# Nanobody variants against the asqK carrier domain

The binder, a nanobody, covers a patch of helices and adjoining loops on the carrier domain of the nonribosomal peptide synthetase asqK from Emericella nidulans. This surface mixes hydrophobic side chains with serines and exposed backbone.

Target sequence: AFTSEIERAVWEEFTGVLGREVGVADSFFRNGGHSLMAIRLVSRINKRLSSALSVSELFRYPTVSGLAQHLQGLG

Starting nanobody: QLQLVESGGGLVQPGGSLRLSCEASGFISNIFSMGWYRQAPGKQRELVAEIHIGGETNYADSVKGRFTISRDNAKNTVYLQMNSLRPEDTAIYYCAALFLRGSDQELYWGKGTPVTVSS

Predicted complex (target, then binder):
């Protein structure tokens, strides 16, 4: 189960970009993600959540759960 | 500005080898990954291989075991060693670099180097 609506949203965008479901602790880059997809993912998340996430933050927090917690902490 | 210059493409017989090079120049300190994509006529551009700033590599399934990406940080150059080439590897090969500076996040592309695998 997701811990927040932000975590569910991030998971849905990971799924959409990767073309398959991943666990919330699975790394984007170890599950078929690459640099072109990373740009697309961050753009989709920012549009959906009205956020200002950078791709470098995805490199730092490459899992659904980690990125969602980071986004929640940005307030 | 970041510029990427590819070299090493050409015509080769099936089973042969080529080594592609991509030299980055300009604002190179903000590159987080470099790699190779390829595009055959009528197809979408696809990842071949990339290497991240920390050294981790990522390969398309279709090239695993045959292609090897490496990086020479002193020369800001990445190489793609392509062995056991097949006709389906025929494409234009594009060097790509992920450039990240603050909110500016772009994938920069070279002009491409054609590779033809044919008898």
């Amino acid at each position: 189960a997701f811990t927040s609506e932000i975590e569910r949203a991030v998971w849905e965008e990971f799924t959409g970009v990767l073309g398959r479901e991943v666990g919330v602790a699975d790394s984007f880059f170890r599950n078929g993600g690459h640099s072109l997809m990373a740009i697309r993912l961050v753009s989709r998340i920012n549009k959906r959540l009205s956020s200002a996430l950078s791709v470098s933050e995805l490199f730092r927090y490459p899992t659904v759960s980690g990125l969602a917690q980071h986004l929640q902490g940005l307030g | 500005q970041l510029q990427l210059v590819e070299s090493g493409g050409g015509l080769v017989q099936p089973g042969g080898s080529l080594r592609l090079s991509c030299e980055a120049s300009g604002f190179i300190s903000n590159i987080f990954s470099m790699g190779w994509y390829r595009q055959a006529p009528g197809k979408q551009r696809e990842l071949v291989a990339e290497i991240h700033i920390g050294g981790e590599t990522n390969y398309a399934d279709s090239v695993k075991g045959r292609f090897t990406i490496s990086r020479d940080n002193a020369k800001n150059t990445v190489y793609l060693q392509m062995n056991s080439l097949r006709p389906e590897d025929t494409a234009i090969y594009y060097c790509a670099a992920l450039f990240l500076r603050g909110s500016d996040q772009e994938l920069y592309w070279g002009k491409g180097t054609p590779v033809t695998v044919s008898s």

The patch includes target residues F29 to V42 in one stretch and L53 to F59 in another. Numbering runs sequentially along each chain and follows no antibody scheme. All structures and outcomes here are computational predictions, not measurements. Each step makes one change to the binder and is compared with the working design, the best variant so far.

## 1. E106→R

Binder E106, in CDR3, only grazes target I39. With arginine here, predicted affinity rises, and the change enters the working design.

R106 is just as peripheral, but binder L98 now reaches target V55, and binder Q105 hydrogen-bonds to the side chain and backbone of target S56. The benefit may be indirect, through loop position or charge.

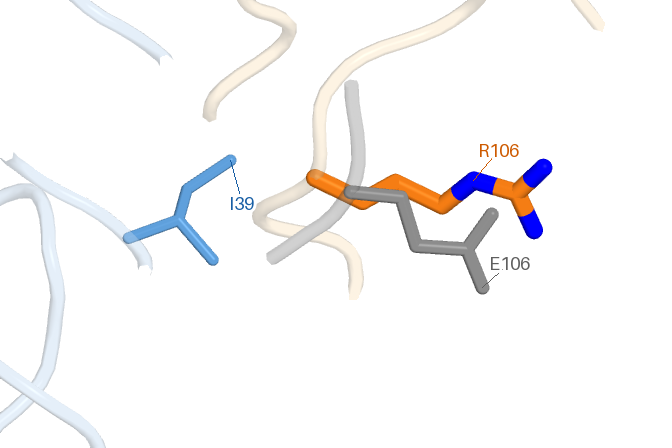
E106→R near target I39, with the old side chain in gray, the new one in orange and the target in blue. The close-ups each come from a single predicted structure, whose polar contacts are dashed; the text follows the consensus of the predictions, so the two can differ.

## 2. E50→Q

In CDR2, binder E50 rests against target H34 and hydrogen-bonds to the backbone and side chain of target S35. Its neutral counterpart, glutamine, scores below the working design, so E50 stays.

Q50 makes the same contacts. A charged carboxylate may simply accept these hydrogen bonds better than an amide does.

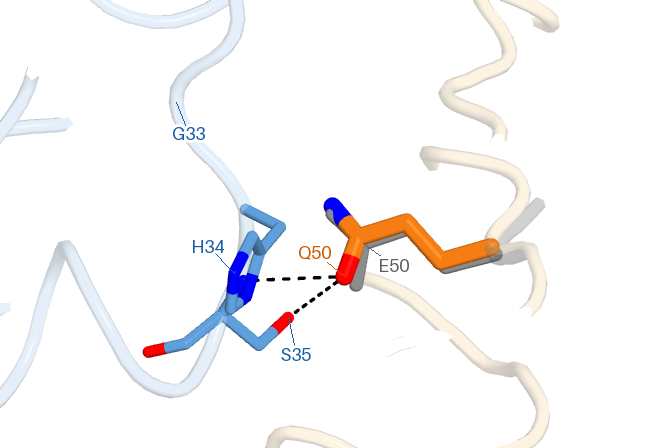
E50→Q beside target G33, H34 and S35.

## 3. F32→L

Binder F32, in CDR1, has no consistent contact with the target at this point. Leucine leaves computed binding about level and is not kept.

L32 lies against target V55, S56 and F59. Among other shifts, binder L100 loses target F59 and binder Q105 loses its bonds to target S56, so gains and losses may cancel.

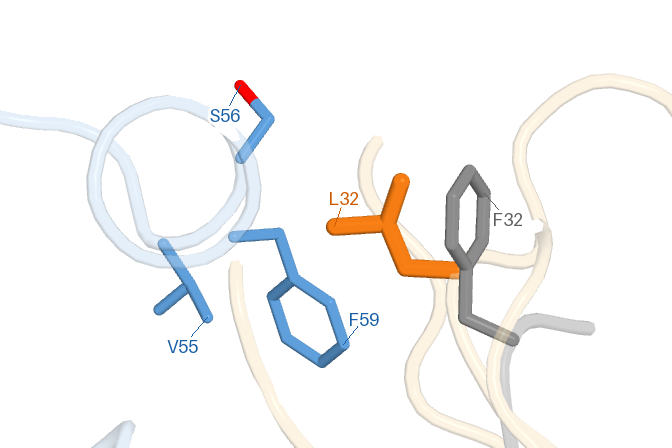
F32→L with target V55, S56 and F59.

## 4. L98→S

Binder L98, in CDR3, nestles among target S35, I39, V55 and F59. With serine in its place, predicted affinity falls sharply, and leucine is retained.

The complex cannot be modelled reliably. A small hydroxyl side chain probably leaves this mostly hydrophobic hollow unfilled.

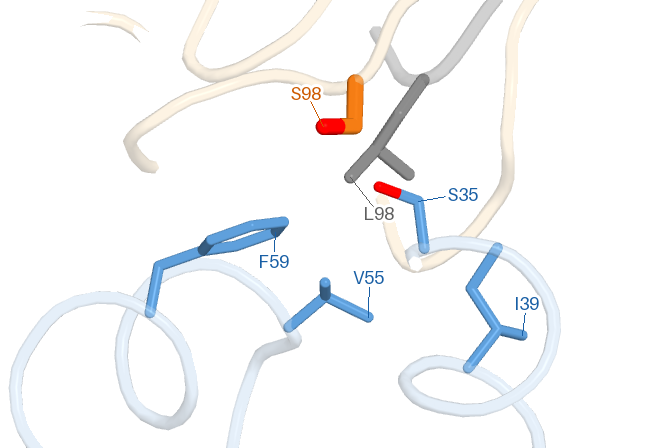
L98→S among target S35, I39, V55 and F59.

## 5. L100→S

Further along CDR3, binder L100 touches target V55, S56 and F59. The serine variant scores above the working design and replaces it.

S100 hydrogen-bonds to the backbone of target S56, while binder Q105 gives up its bonds to that residue. Binder F32 settles against target S56 and F59, and binder H52 against target F29. The smaller side chain seems to supply a polar contact while making room for the F32 ring.

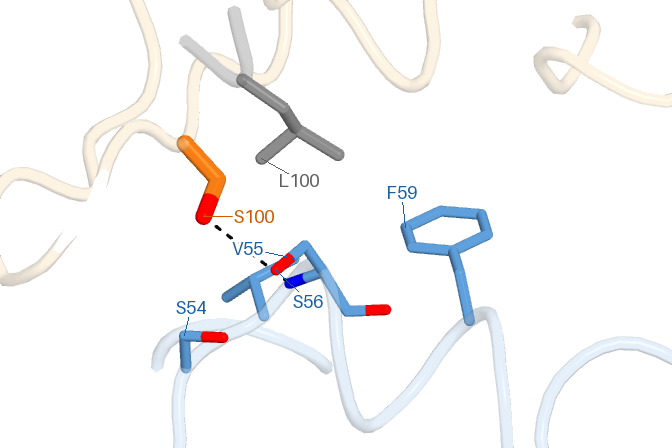
L100→S with target S54, V55, S56 and F59.

## 6. L98→Y

Tyrosine replaces the binder leucine that sits against target S35, I39, V55 and F59. Computed binding goes down steeply, and L98 remains.

No dependable binding arrangement emerges. The rigid ring and its hydroxyl are likely too bulky for a space that leucine fits.

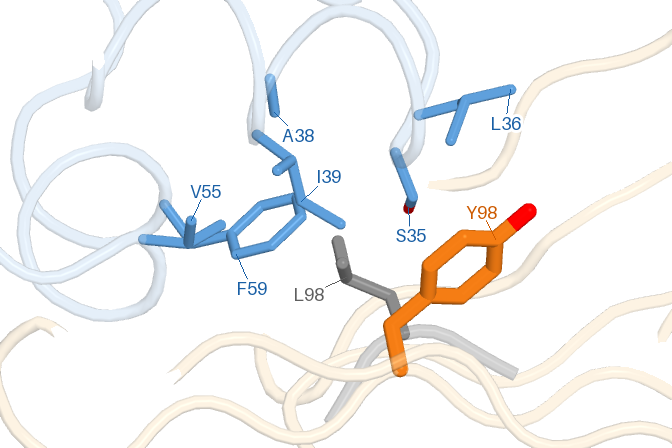
L98→Y surrounded by target S35, L36, A38, I39, V55 and F59.

## 7. E50→Y

Binder E50, which contacts target H34 and hydrogen-bonds to target S35, becomes tyrosine. This is expected to reduce affinity greatly and is dropped.

The binder's placement is too uncertain for contacts to be read. Presumably the ring crowds the site and cannot reproduce the carboxylate's hydrogen bonds.

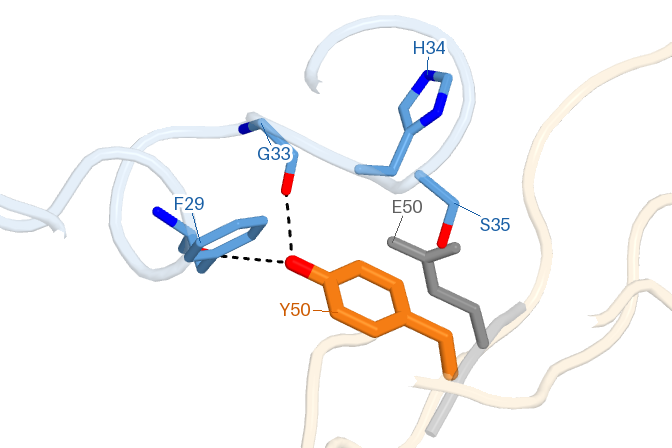
E50→Y near target F29, G33, H34 and S35.

## 8. E50→Q

Glutamine is tried at binder position 50 again, now with S100 present. The glutamate it replaces still touches target H34 and bonds to target S35. Predicted affinity falls, and E50 is kept.

Q50 preserves those contacts, while binder N58 moves its backbone hydrogen bond from target G33 to F29. The same outcome in both backgrounds suggests that the negative charge matters.

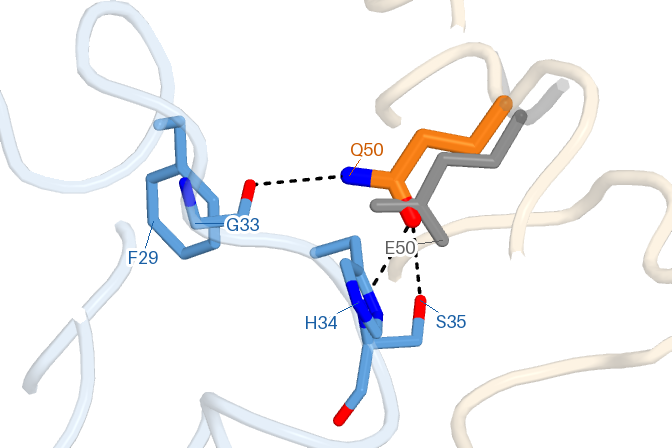
E50→Q with target F29, G33, H34 and S35.

## 9. S100→N

Binder S100 hydrogen-bonds to the backbone of target S56. Asparagine scores about the same, so serine stays.

N100 keeps that bond, adds another to the target S56 side chain and touches target V55, while binder E56 loses contact with target R30. Another compact polar residue appears to serve equally well.

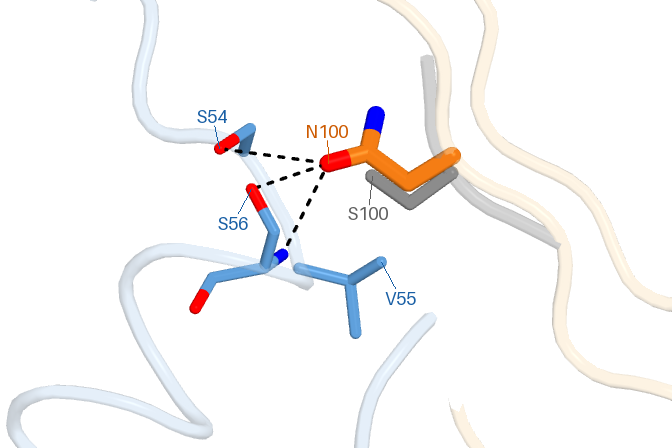
S100→N beside target S54, V55 and S56.

## 10. L98→V

Valine shortens binder L98, which spans target S35, I39, V55 and F59. The variant scores below the working design and is set aside.

V98 still meets target S35, V55 and F59 but misses I39, and binder S100 loses its bond to target S56. Hydrophobic character probably preserves the docking, while leucine's extra reach completes the fit.

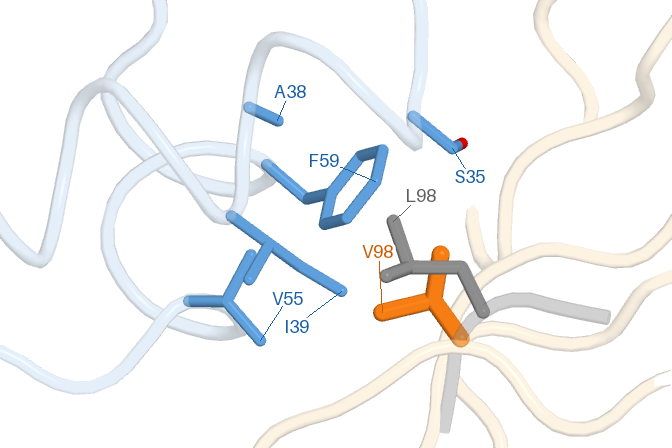
L98→V among target S35, A38, I39, V55 and F59.

## 11. S100→K

Lysine takes the place of binder S100, the hydrogen-bond partner of the target S56 backbone. Predicted affinity falls a long way, and the working design is unchanged.

K100 lies along target S54 and V55 without that bond, and binder E56 parts from target R30. A long, charged chain seems a poor substitute for a short polar one here.

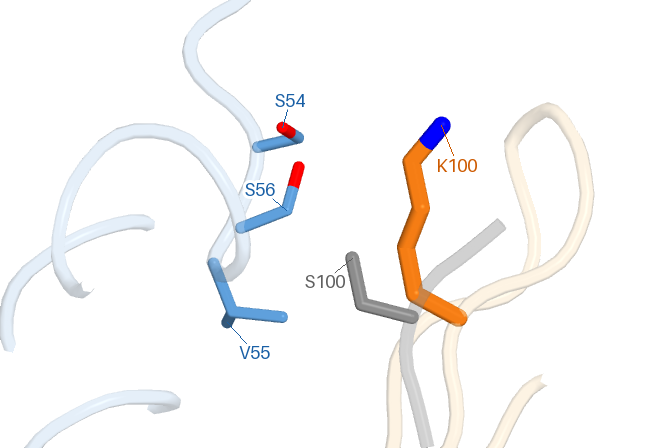
S100→K next to target S54, V55 and S56.

## 12. G102→R

Binder G102, in CDR3, only brushes target S54. With arginine, computed binding holds roughly steady, and glycine is retained.

R102 makes no more contact than glycine does, suggesting that the added side chain points into solvent.

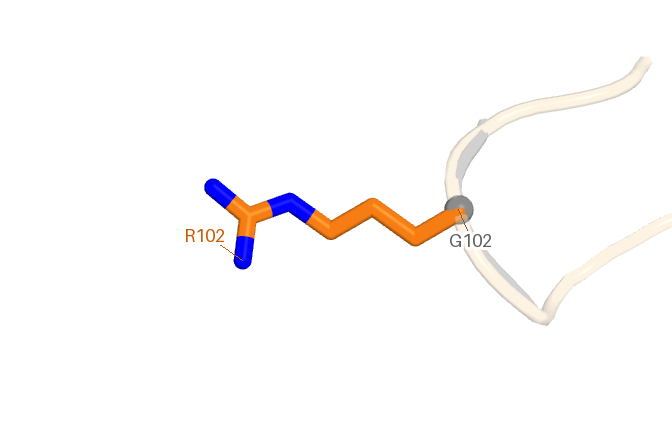
G102→R, with no target residue near enough to be shown.

## 13. L107→Q

Binder L107, late in CDR3, leans on target L36. Glutamine leaves predicted affinity essentially unchanged and is not carried forward.

Q107 keeps that contact and hydrogen-bonds to target S35, which also gains a bond from binder Y37 but loses the one from binder S33. This looks like an even exchange of polar partners.

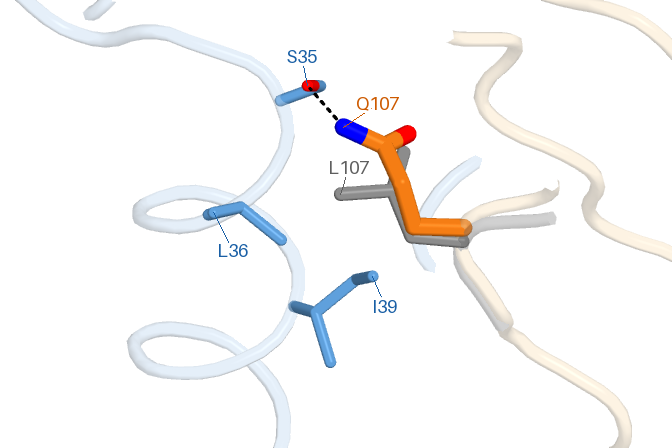
L107→Q with target S35, L36 and I39.

## 14. S100→M

Binder S100, bonded to the backbone of target S56, becomes methionine. This variant scores far below the working design, so S100 remains.

M100 covers target V55, S56 and F59, much as leucine does, but lacks the hydrogen bond. Binder F32 loses target S56 and F59, and binder E56 loses target R30. The long side chain probably competes with F32 for the same surface.

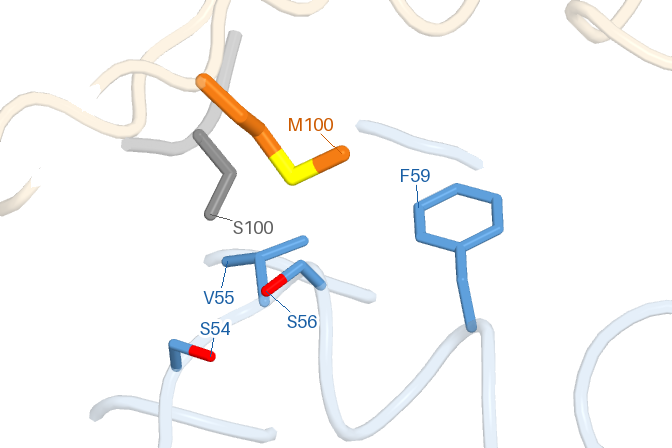
S100→M near target S54, V55, S56 and F59.

## 15. Q105→D

In CDR3, binder Q105 touches target S54 and V55 and hydrogen-bonds to the backbones of target L53 and V55. Aspartate is expected to enhance affinity and joins the working design.

D105 keeps these contacts except the bond to target L53, and binder S100 now also rests against target V55 and S56. A short carboxylate may suit the backbone NH of target V55, at the start of a helix, and let the loop sit closer.

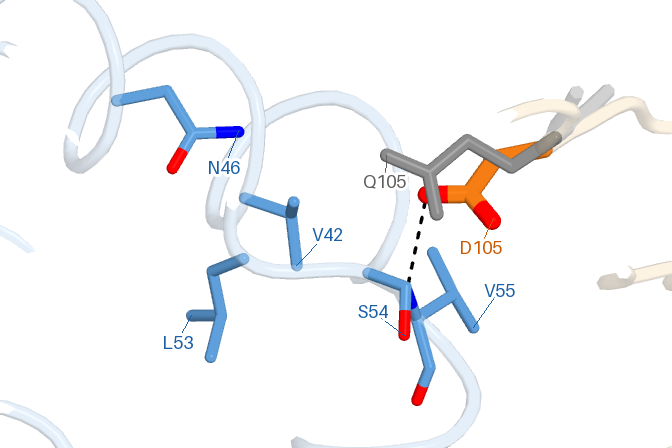
Q105→D with target V42, N46, L53, S54 and V55.

## 16. F32→Y

Binder F32 now lies against target S56 and F59. Tyrosine scores about level with it, and phenylalanine stays.

Y32 touches the same residues, so the ring apparently makes the contact and the hydroxyl adds little.

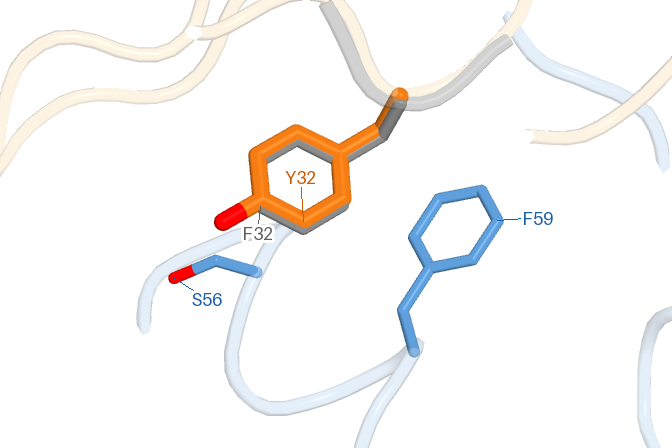
F32→Y beside target S56 and F59.

## 17. D105→G

Glycine removes the side chain of binder D105, which contacts target S54 and V55 and bonds to the latter's backbone. Computed binding goes down, and aspartate is kept.

G105 scarcely reaches target V55. Binder L107 gains contact with target I39, but this apparently cannot offset the lost hydrogen bond and a possibly looser loop.

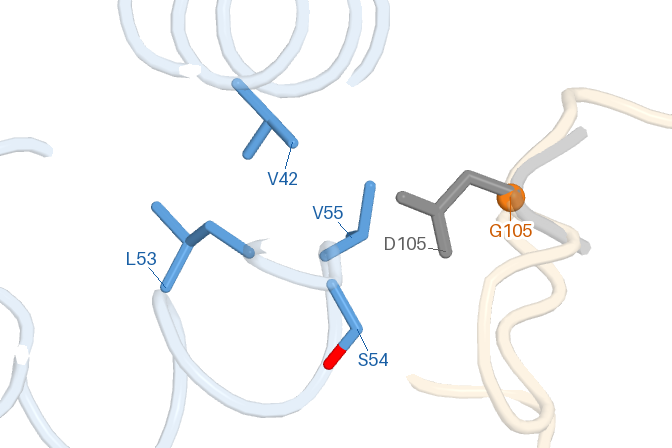
D105→G near target V42, L53, S54 and V55.

## The best design and what the target favors

The best design in the series carries E106→R, L100→S and Q105→D. It scores far above the starting nanobody, and its interface is predicted with moderate confidence.

Final sequence: QLQLVESGGGLVQPGGSLRLSCEASGFISNIFSMGWYRQAPGKQRELVAEIHIGGETNYADSVKGRFTISRDNAKNTVYLQMNSLRPEDTAIYYCAALFSRGSDDRLYWGKGTPVTVSS

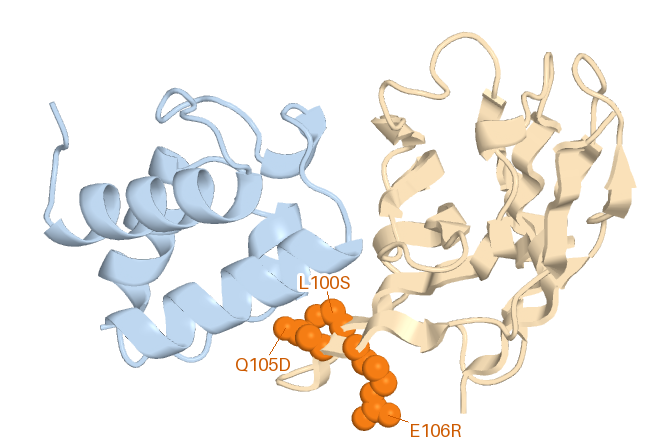
The final complex, with the target in pale blue, the binder in pale orange and side chains that differ from the start as orange spheres.

The predictions favor two binder anchors. Position 98 suits leucine, which reaches target I39, V55 and F59; valine falls short, and serine and tyrosine fare much worse. Position 50 suits glutamate against target H34 and S35, where even glutamine lowers predicted affinity. Around them, binder S33, Y37, L47, H52 and N58 contact the target stretch from F29 to L36, and binder E56 forms a salt bridge with target R30, though none of these is varied.

Along target S54 to S56, the predictions favor short polar side chains that hydrogen-bond to the backbone: serine or asparagine at binder position 100, and aspartate at 105. Arginine is preferred over glutamate at 106, for reasons its own contacts do not explain. Binder positions 32, 102 and 107 tolerate the changes tried without predicted gain.

The changes to avoid, by these predictions, are shrinking or enlarging binder L98, removing the charge at 50, placing a long side chain at 100 and stripping the side chain from 105.